# Editing a nanobody against a bacterial antidote protein

A phenylalanine near the N-terminus stands out in this site, a mostly helical surface that mixes hydrophobic side chains with acidic and other polar ones. The target is a bacterial putative addiction module antidote protein, possibly just one domain of it, and the binder is a nanobody. Every structure here, and every gain, loss or tie, is computed rather than measured.

Target sequence: MIEEFLNNALEEGNTEDLIGVIGHIAKAKGMSKIANETGMSRPSLYKALSKGSKPQFETIRKVIKALGGNLTVNMRQ

Starting nanobody: QVQLQESGGGLVQAGGSLTLSCAVSGLTSGDYLAGWFRQAPGKEREFVAAIFVPIGVTYYTDSVKGRFTISRDNAKNTVFLQMNSLKPEDTAVYYCAAVTLADFGLSLSESDFAYWGQGTQVTVSS

Structure prediction before any mutation:
Amino acid sequence: MIEEFLNNALEEGNTEDLIGVIGHIAKAKGMSKIANETGMSRPSLYKALSKGSKPQFETIRKVIKALGGNLTVNMRQ
Amino acid sequence: QVQLQESGGGLVQAGGSLTLSCAVSGLTSGDYLAGWFRQAPGKEREFVAAIFVPIGVTYYTDSVKGRFTISRDNAKNTVFLQMNSLKPEDTAVYYCAAVTLADFGLSLSESDFAYWGQGTQVTVSS
Repeated sequence: MIEEFLNNALEEGNTEDLIGVIGHIAKAKGMSKIANETGMSRPSLYKALSKGSKPQFETIRKVIKALGGNLTVNMRQ
Repeated sequence: QVQLQESGGGLVQAGGSLTLSCAVSGLTSGDYLAGWFRQAPGKEREFVAAIFVPIGVTYYTDSVKGRFTISRDNAKNTVFLQMNSLKPEDTAVYYCAAVTLADFGLSLSESDFAYWGQGTQVTVSS
């Protein structure tokens, strides 16, 4: 499951991996489409998804939603 | 056309190790998600491990964590599964599978992988 990749990055504190994964998927699916759906300019989206960036959580949430994903919270025991 | 070819399967005693290889042709290096599935006799095919090839992010099913390592060599467009501490329960046909990032549906069930190898048998004797 793709959700398992993203959840693993969040569980292990690998925010850079999360940004990297969604960045590569966004590029492959079309950055103009993702920018339009998130309401961001293309330059802002490229910067937010670049290596070493620290985008706001709202940005990450919007990009994931534009890619067809959804963020949920699981209370793991 | 896209082709995935597994190699490296065989018979090994419990506690032993094997390395499976999956040669990928017809896909641009680094532009895909690759994984390994396995199917034991009389059972459904199950997920084993996956690698997001562009940056090497990995995931494993719980039963293989700490024993199996998935990796890739982008120069050779090849994906590997290093299997250590093998158990009889690991006996199965192992399949390499892939999907391009453009076709990646964000839900990685068996049915969402577009390309499959023919499988390689791994048998672990007790």

Numbering is sequential along each chain, with no antibody scheme applied. At the start, the binder's CDR2 lies against target Phe5 and the helical stretch from Asp17 to Ile25, while CDR3 reaches Ile2, Lys29 and Leu67, among others. All edits are to the binder, and each design is compared with the parent, the best design up to that point.

## Phe104Val

Introduced into this binder, Phe104Val is a predicted improvement for binding. In CDR3, the phenylalanine packs against target Ile25 and makes a backbone hydrogen bond to Lys29. Valine keeps both and adds target Met1 and Ile2.

Binder Gly105 and Leu106 also gain backbone hydrogen bonds with the target's first two residues, although Leu108 leaves target Phe5. The smaller side chain may let the N-terminus settle against the loop. Val104 is carried forward.

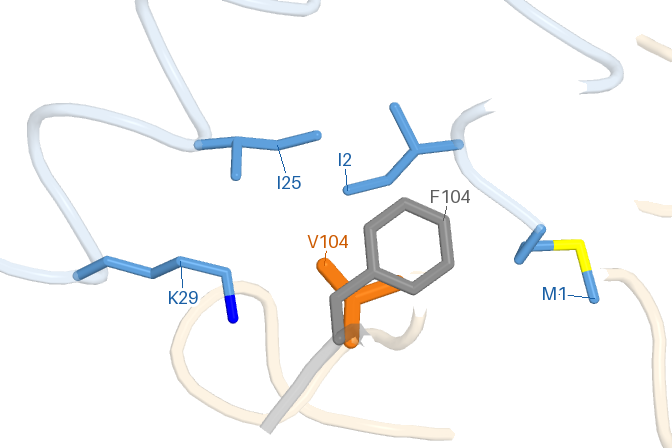
Phe104Val, with the old side chain in gray, the new one in orange, and target Met1, Ile2, Ile25 and Lys29 in blue. Throughout, dashed lines are the polar contacts of just the one model drawn; only those that persist from model to model count as bonds in the text.

## Phe52Leu

For Phe52Leu, predicted binding moves downward. The CDR2 phenylalanine spans target Phe5, Val21, His24 and Ile25. Leucine holds Phe5 and Val21 and picks up Met1, but loses His24 and Ile25. It is still hydrophobic, so the likely shortfall is the reach and flat face of the ring. Phe52 stays.

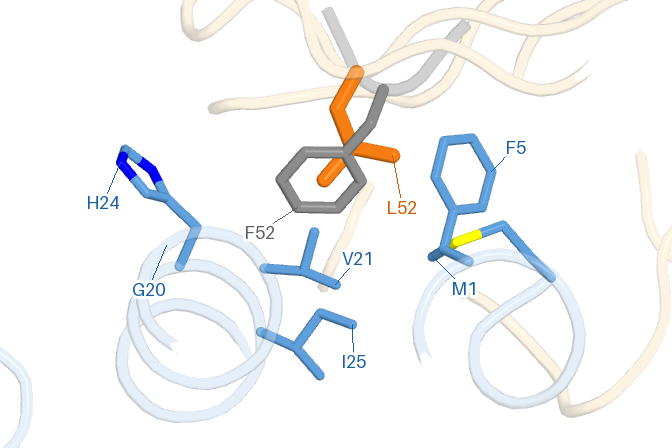
Phe52Leu with target Met1, Phe5, Gly20, Val21, His24 and Ile25.

## Leu108Lys

The Leu108Lys variant shows improved binding in the model. This CDR3 leucine rests on target Met1 and Glu4, with a backbone hydrogen bond to the latter. Lysine instead lies along target Glu3 and forms a salt bridge with it, a plausible benefit beside two adjacent glutamates.

The N-terminal contacts also rearrange. Binder Phe47 and Ala50 gain Met1 and Phe52 gains Ile2, while Val104 loses Met1 and the two recently gained backbone bonds disappear. Lys108 joins the parent.

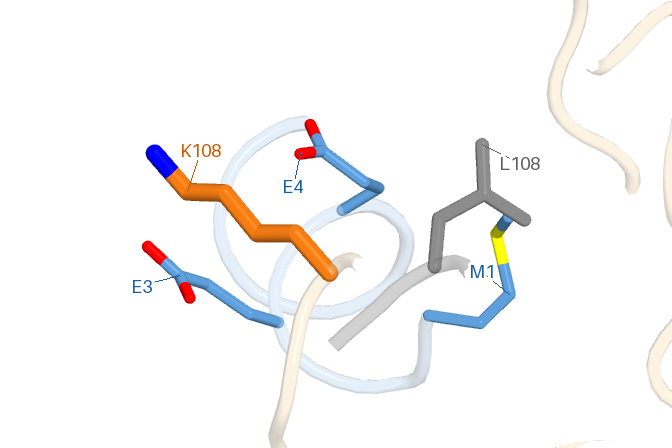
Leu108Lys with target Met1, Glu3 and Glu4.

## Asp103Ser and Ser107Phe

Relative to the parent, Asp103Ser with Ser107Phe is predicted to bind about the same. Both sit in CDR3. Position 103 only grazes target Lys29 before and after. Position 107 trades a backbone hydrogen bond with target Met1 for packing on Leu67, Gly68 and Gly69. Smaller shifts run both ways, including the loss of binder Val104's contact with Ile25, so gains and losses may cancel. Neither edit is kept.

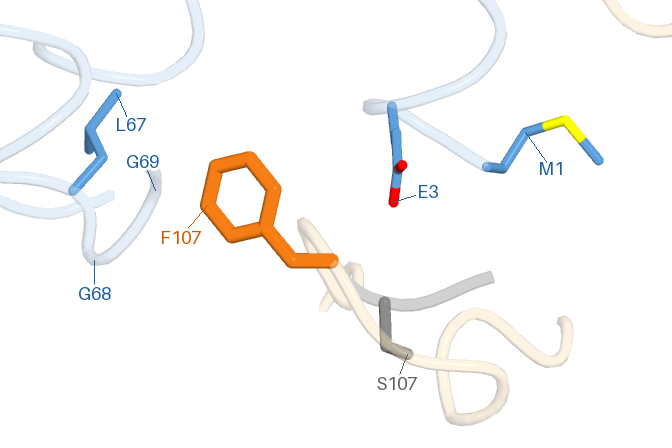
Ser107Phe with target Met1, Glu3, Leu67, Gly68 and Gly69.

## Phe52Tyr

The computed outcome of Phe52Tyr for engagement of the target is a large loss. The parent's ring sits among target Ile2, Phe5, Val21, His24 and Ile25. With tyrosine, the complex cannot be modelled reliably, so there are no new contacts to compare. The added hydroxyl may find neither room nor a partner in this largely nonpolar patch. The parent stands.

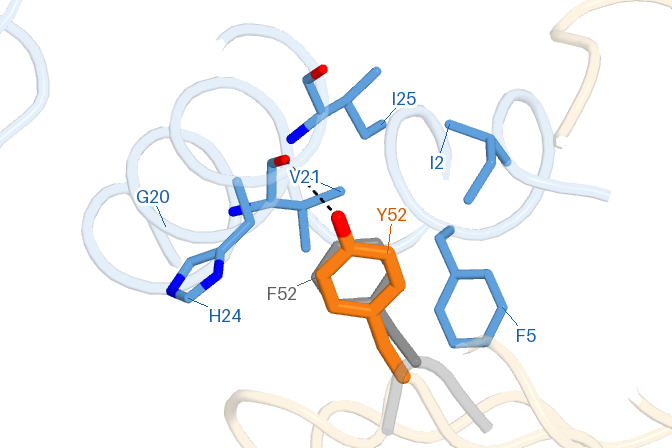
Phe52Tyr with target Ile2, Phe5, Gly20, Val21, His24 and Ile25.

## Thr58Leu and Val104Asp

Introduced together, Thr58Leu and Val104Asp are a predicted setback. Position 58 in CDR2 merely brushes target Phe5 and Asn8 with either side chain. Asp104 keeps target Ile2 and the backbone bond to Lys29 but loses Ile25. A carboxylate beside two isoleucines is the likelier cause, though the edits are not separated. Both are dropped.

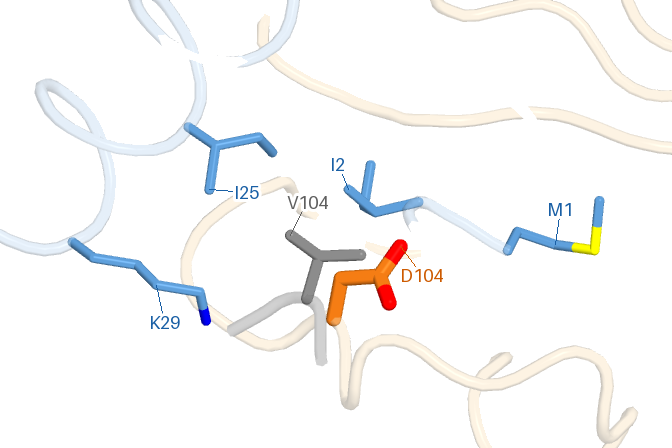
Val104Asp with target Met1, Ile2, Ile25 and Lys29.

## Leu33Phe

With Leu33Phe, the predicted direction of binding is downward. Both side chains at this CDR1 position pack against target Met1 and Phe5, so the ring adds no partner. Nearby, Met1 loses binder Ala50 and gains Tyr59, which gives up its hydrogen bond to target Glu4. The extra bulk may disturb a space that leucine already fills. Leu33 stays.

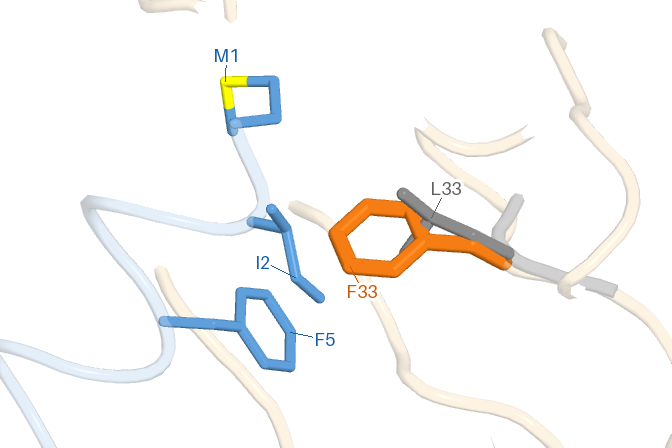
Leu33Phe with target Met1, Ile2 and Phe5.

## Tyr59Asn

The Tyr59Asn variant shows essentially unchanged binding in the model. The CDR2 tyrosine lies across target Glu4, Phe5 and Asn8 and hydrogen-bonds to Glu4. Asparagine still touches Phe5 and hydrogen-bonds to both polar residues, which may make up for its smaller surface. The parent keeps tyrosine.

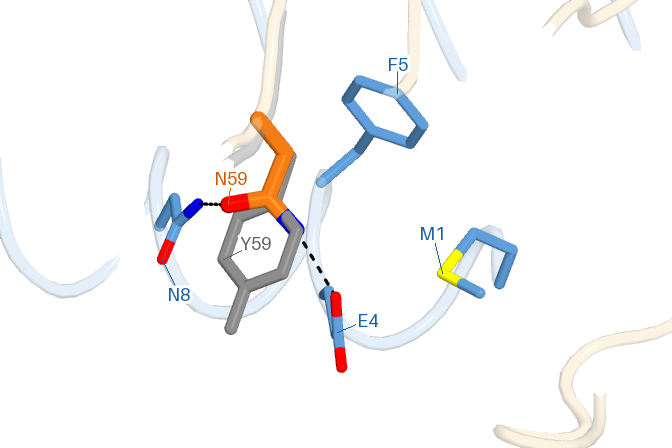
Tyr59Asn with target Met1, Glu4, Phe5 and Asn8.

## Gly30Asn and Asp112Ala

Relative to the parent, Gly30Asn with Asp112Ala is expected to bind about equally well. Position 30 in CDR1 has no lasting target contact in either form. In CDR3, Asp112 hydrogen-bonds to the backbone of target Met1, and alanine loses that contact, which suggests the bond is dispensable. Neither edit is carried forward.

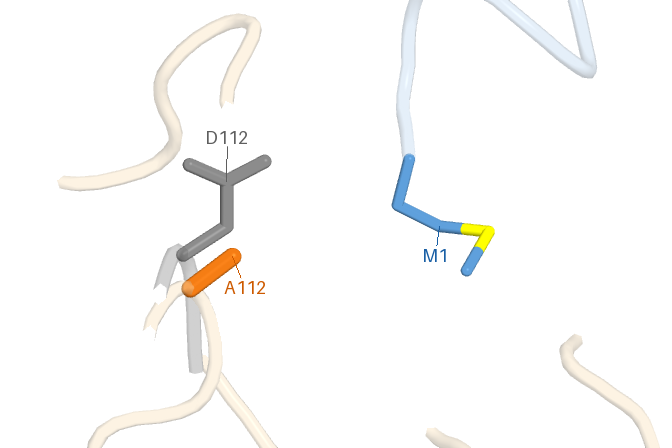
Asp112Ala with target Met1.

## Phe52Gly

The predicted outcome of Phe52Gly is a large loss of engagement. Glycine removes the side chain that links target Ile2 and Phe5 to Val21, His24 and Ile25, and no dependable placement of the binder emerges. An unfilled hydrophobic patch and a looser CDR2 could both contribute. The edit is discarded.

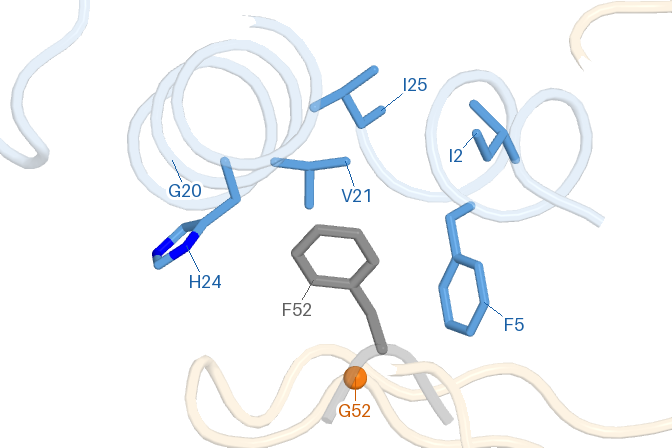
Phe52Gly with target Ile2, Phe5, Gly20, Val21, His24 and Ile25.

## Tyr59Arg

Introduced into this binder, Tyr59Arg is a neutral change for predicted binding. Arginine packs against target Glu4 and Phe5, but lacks tyrosine's contact with Asn8 and its hydrogen bond to Glu4. No salt bridge appears. Taken with asparagine, this suggests that position 59 accepts varied side chains that still cover Phe5. Tyr59 stays.

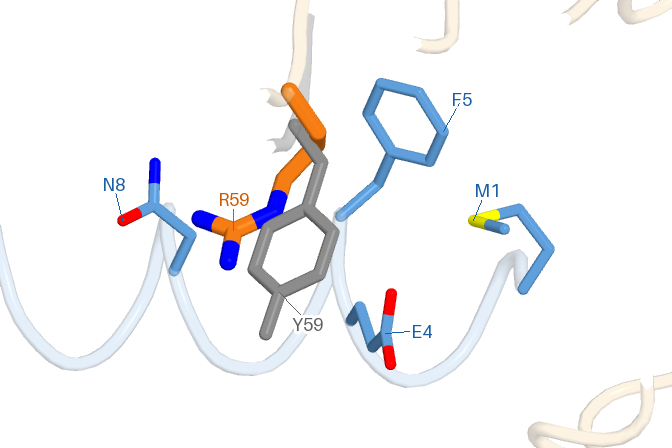
Tyr59Arg with target Met1, Glu4, Phe5 and Asn8.

## Phe52Trp

For Phe52Trp, predicted binding falls steeply. Tryptophan retains target Ile2, Phe5, Val21 and Ile25 but loses His24, and binder Ile55 comes away from target Gly20. The double ring may be too large to seat properly. With smaller, larger and more polar replacements all faring worse, the patch appears closely matched to phenylalanine, which is retained.

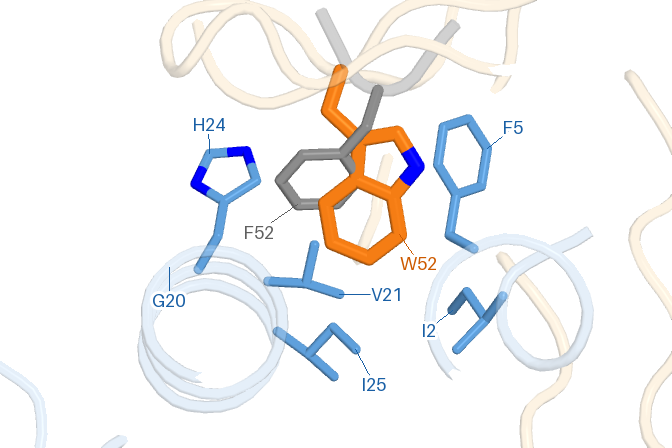
Phe52Trp with target Ile2, Phe5, Gly20, Val21, His24 and Ile25.

## Gly30Asp and Asp112Asn

The variant carrying Gly30Asp and Asp112Asn shows improved binding in the model. Neither new residue holds a steady target contact, and Asp112's bond to the Met1 backbone is gone. Elsewhere, binder Ile55 and Val57 gain target Val21 and Leu101 gains Ile25, while packing on Met1 and Ala28 thins and Tyr59 loses its bond to Glu4.

These contacts do not clearly explain the gain, and neither edit can be credited alone. Both enter the parent.

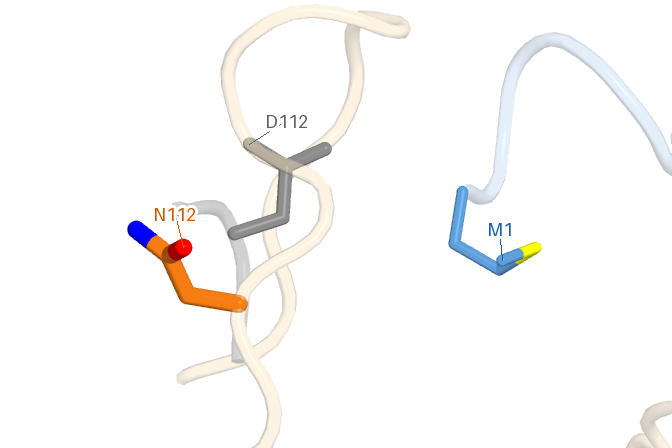
Asp112Asn with target Met1.

## Tyr59Gly and Ser107Leu

Relative to the parent, Tyr59Gly with Ser107Leu is predicted to bind far worse. Glycine gives up tyrosine's packing on target Glu4, Phe5 and Asn8, keeping only a faint touch on Phe5, and binder Val57 also leaves Phe5. Leu107 loses serine's backbone bond with target Met1, and neighbouring Leu106 loses its own with Glu3.

An earlier neutral design also lacked the bond at 107, so uncovering Phe5 is a reasonable suspect, but the edits are not isolated. Both are dropped.

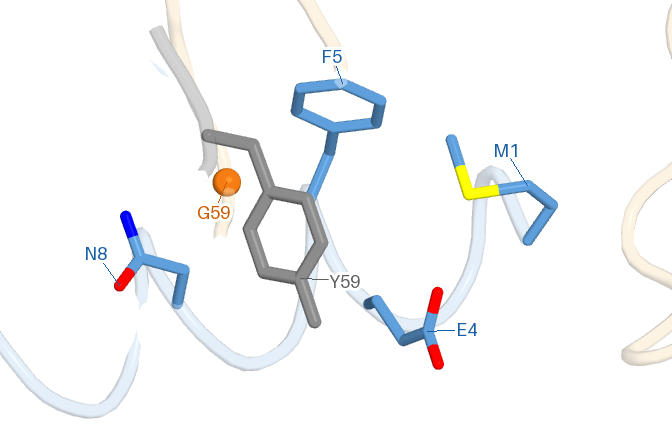
Tyr59Gly with target Met1, Glu4, Phe5 and Asn8.

## Phe113Tyr

The computed outcome of Phe113Tyr for engagement is a loss. Either ring at this CDR3 position packs on target Met1, and the hydroxyl gains no hydrogen bond to the target. Met1 loses binder Phe47 and gains Val99 and Val104, while contacts with target Val21 and Ile25 thin. The polar tip may unsettle the packing around the methionine. Phe113 stays.

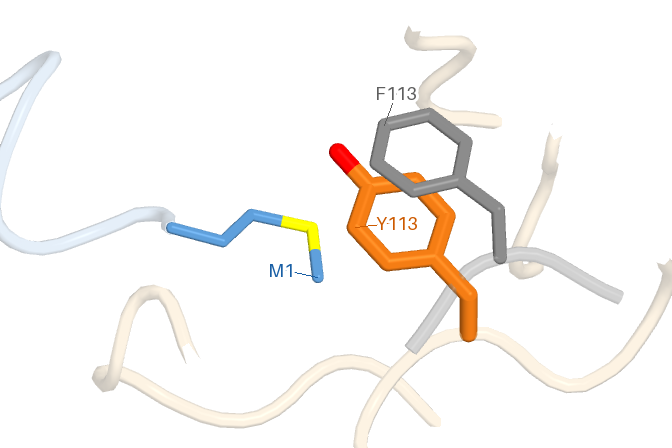
Phe113Tyr with target Met1.

## Asp103Thr

Introduced into this binder, Asp103Thr is predicted to be neutral. Threonine, like aspartate, only skims target Lys29, so the negative charge seems to contribute little despite the nearby lysine. The parent is unchanged.

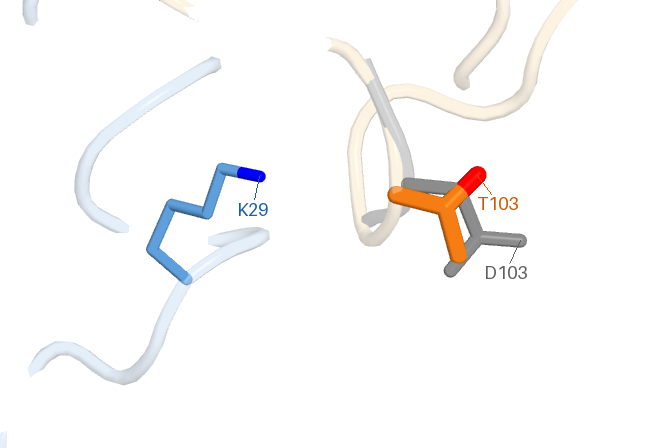
Asp103Thr with target Lys29.

## The best design and what the target favors

The best design carries Gly30Asp, Phe104Val, Leu108Lys and Asp112Asn. It is predicted to bind far better than the starting nanobody, with a confidently modelled interface.

Final nanobody: QVQLQESGGGLVQAGGSLTLSCAVSGLTSDDYLAGWFRQAPGKEREFVAAIFVPIGVTYYTDSVKGRFTISRDNAKNTVFLQMNSLKPEDTAVYYCAAVTLADVGLSKSESNFAYWGQGTQVTVSS

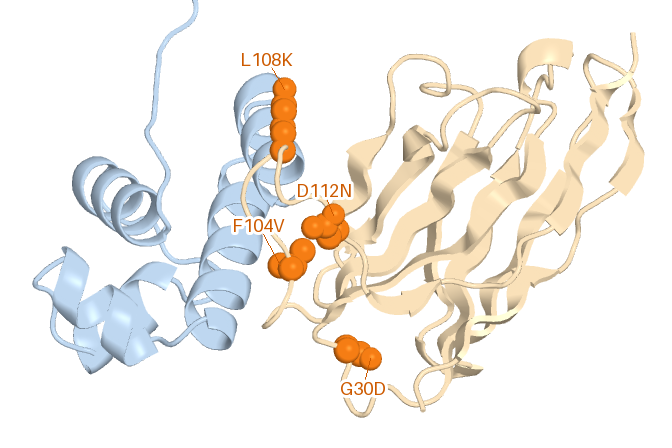
The whole final complex, with the target in pale blue, the binder in pale orange and the side chains that differ from the start as orange spheres.

Above all, the predictions favor phenylalanine at binder position 52, against target Ile2, Phe5, Val21, His24 and Ile25. They also favor a nonpolar surround for target Met1, supplied by binder Leu33, Phe47 and Phe113, with CDR3 hydrogen-bonding to the target's N-terminal backbone.

Position 104 does best with a compact hydrophobic side chain beside target Ile2. Position 108 favors lysine over leucine beside Glu3 and Glu4, although the final model shows a backbone bond and packing there without the salt bridge. Position 59 appears to need a side chain that covers Phe5, and tyrosine, asparagine and arginine all serve. Position 103 is tolerant, and Asp30 with Asn112 is supported only as a pair.

The predictions argue against leucine, glycine, tyrosine or tryptophan at 52, a ring at 33 and an added hydroxyl at 113. Less certainly, since each came with a second edit, they also disfavor aspartate at 104 and glycine at 59.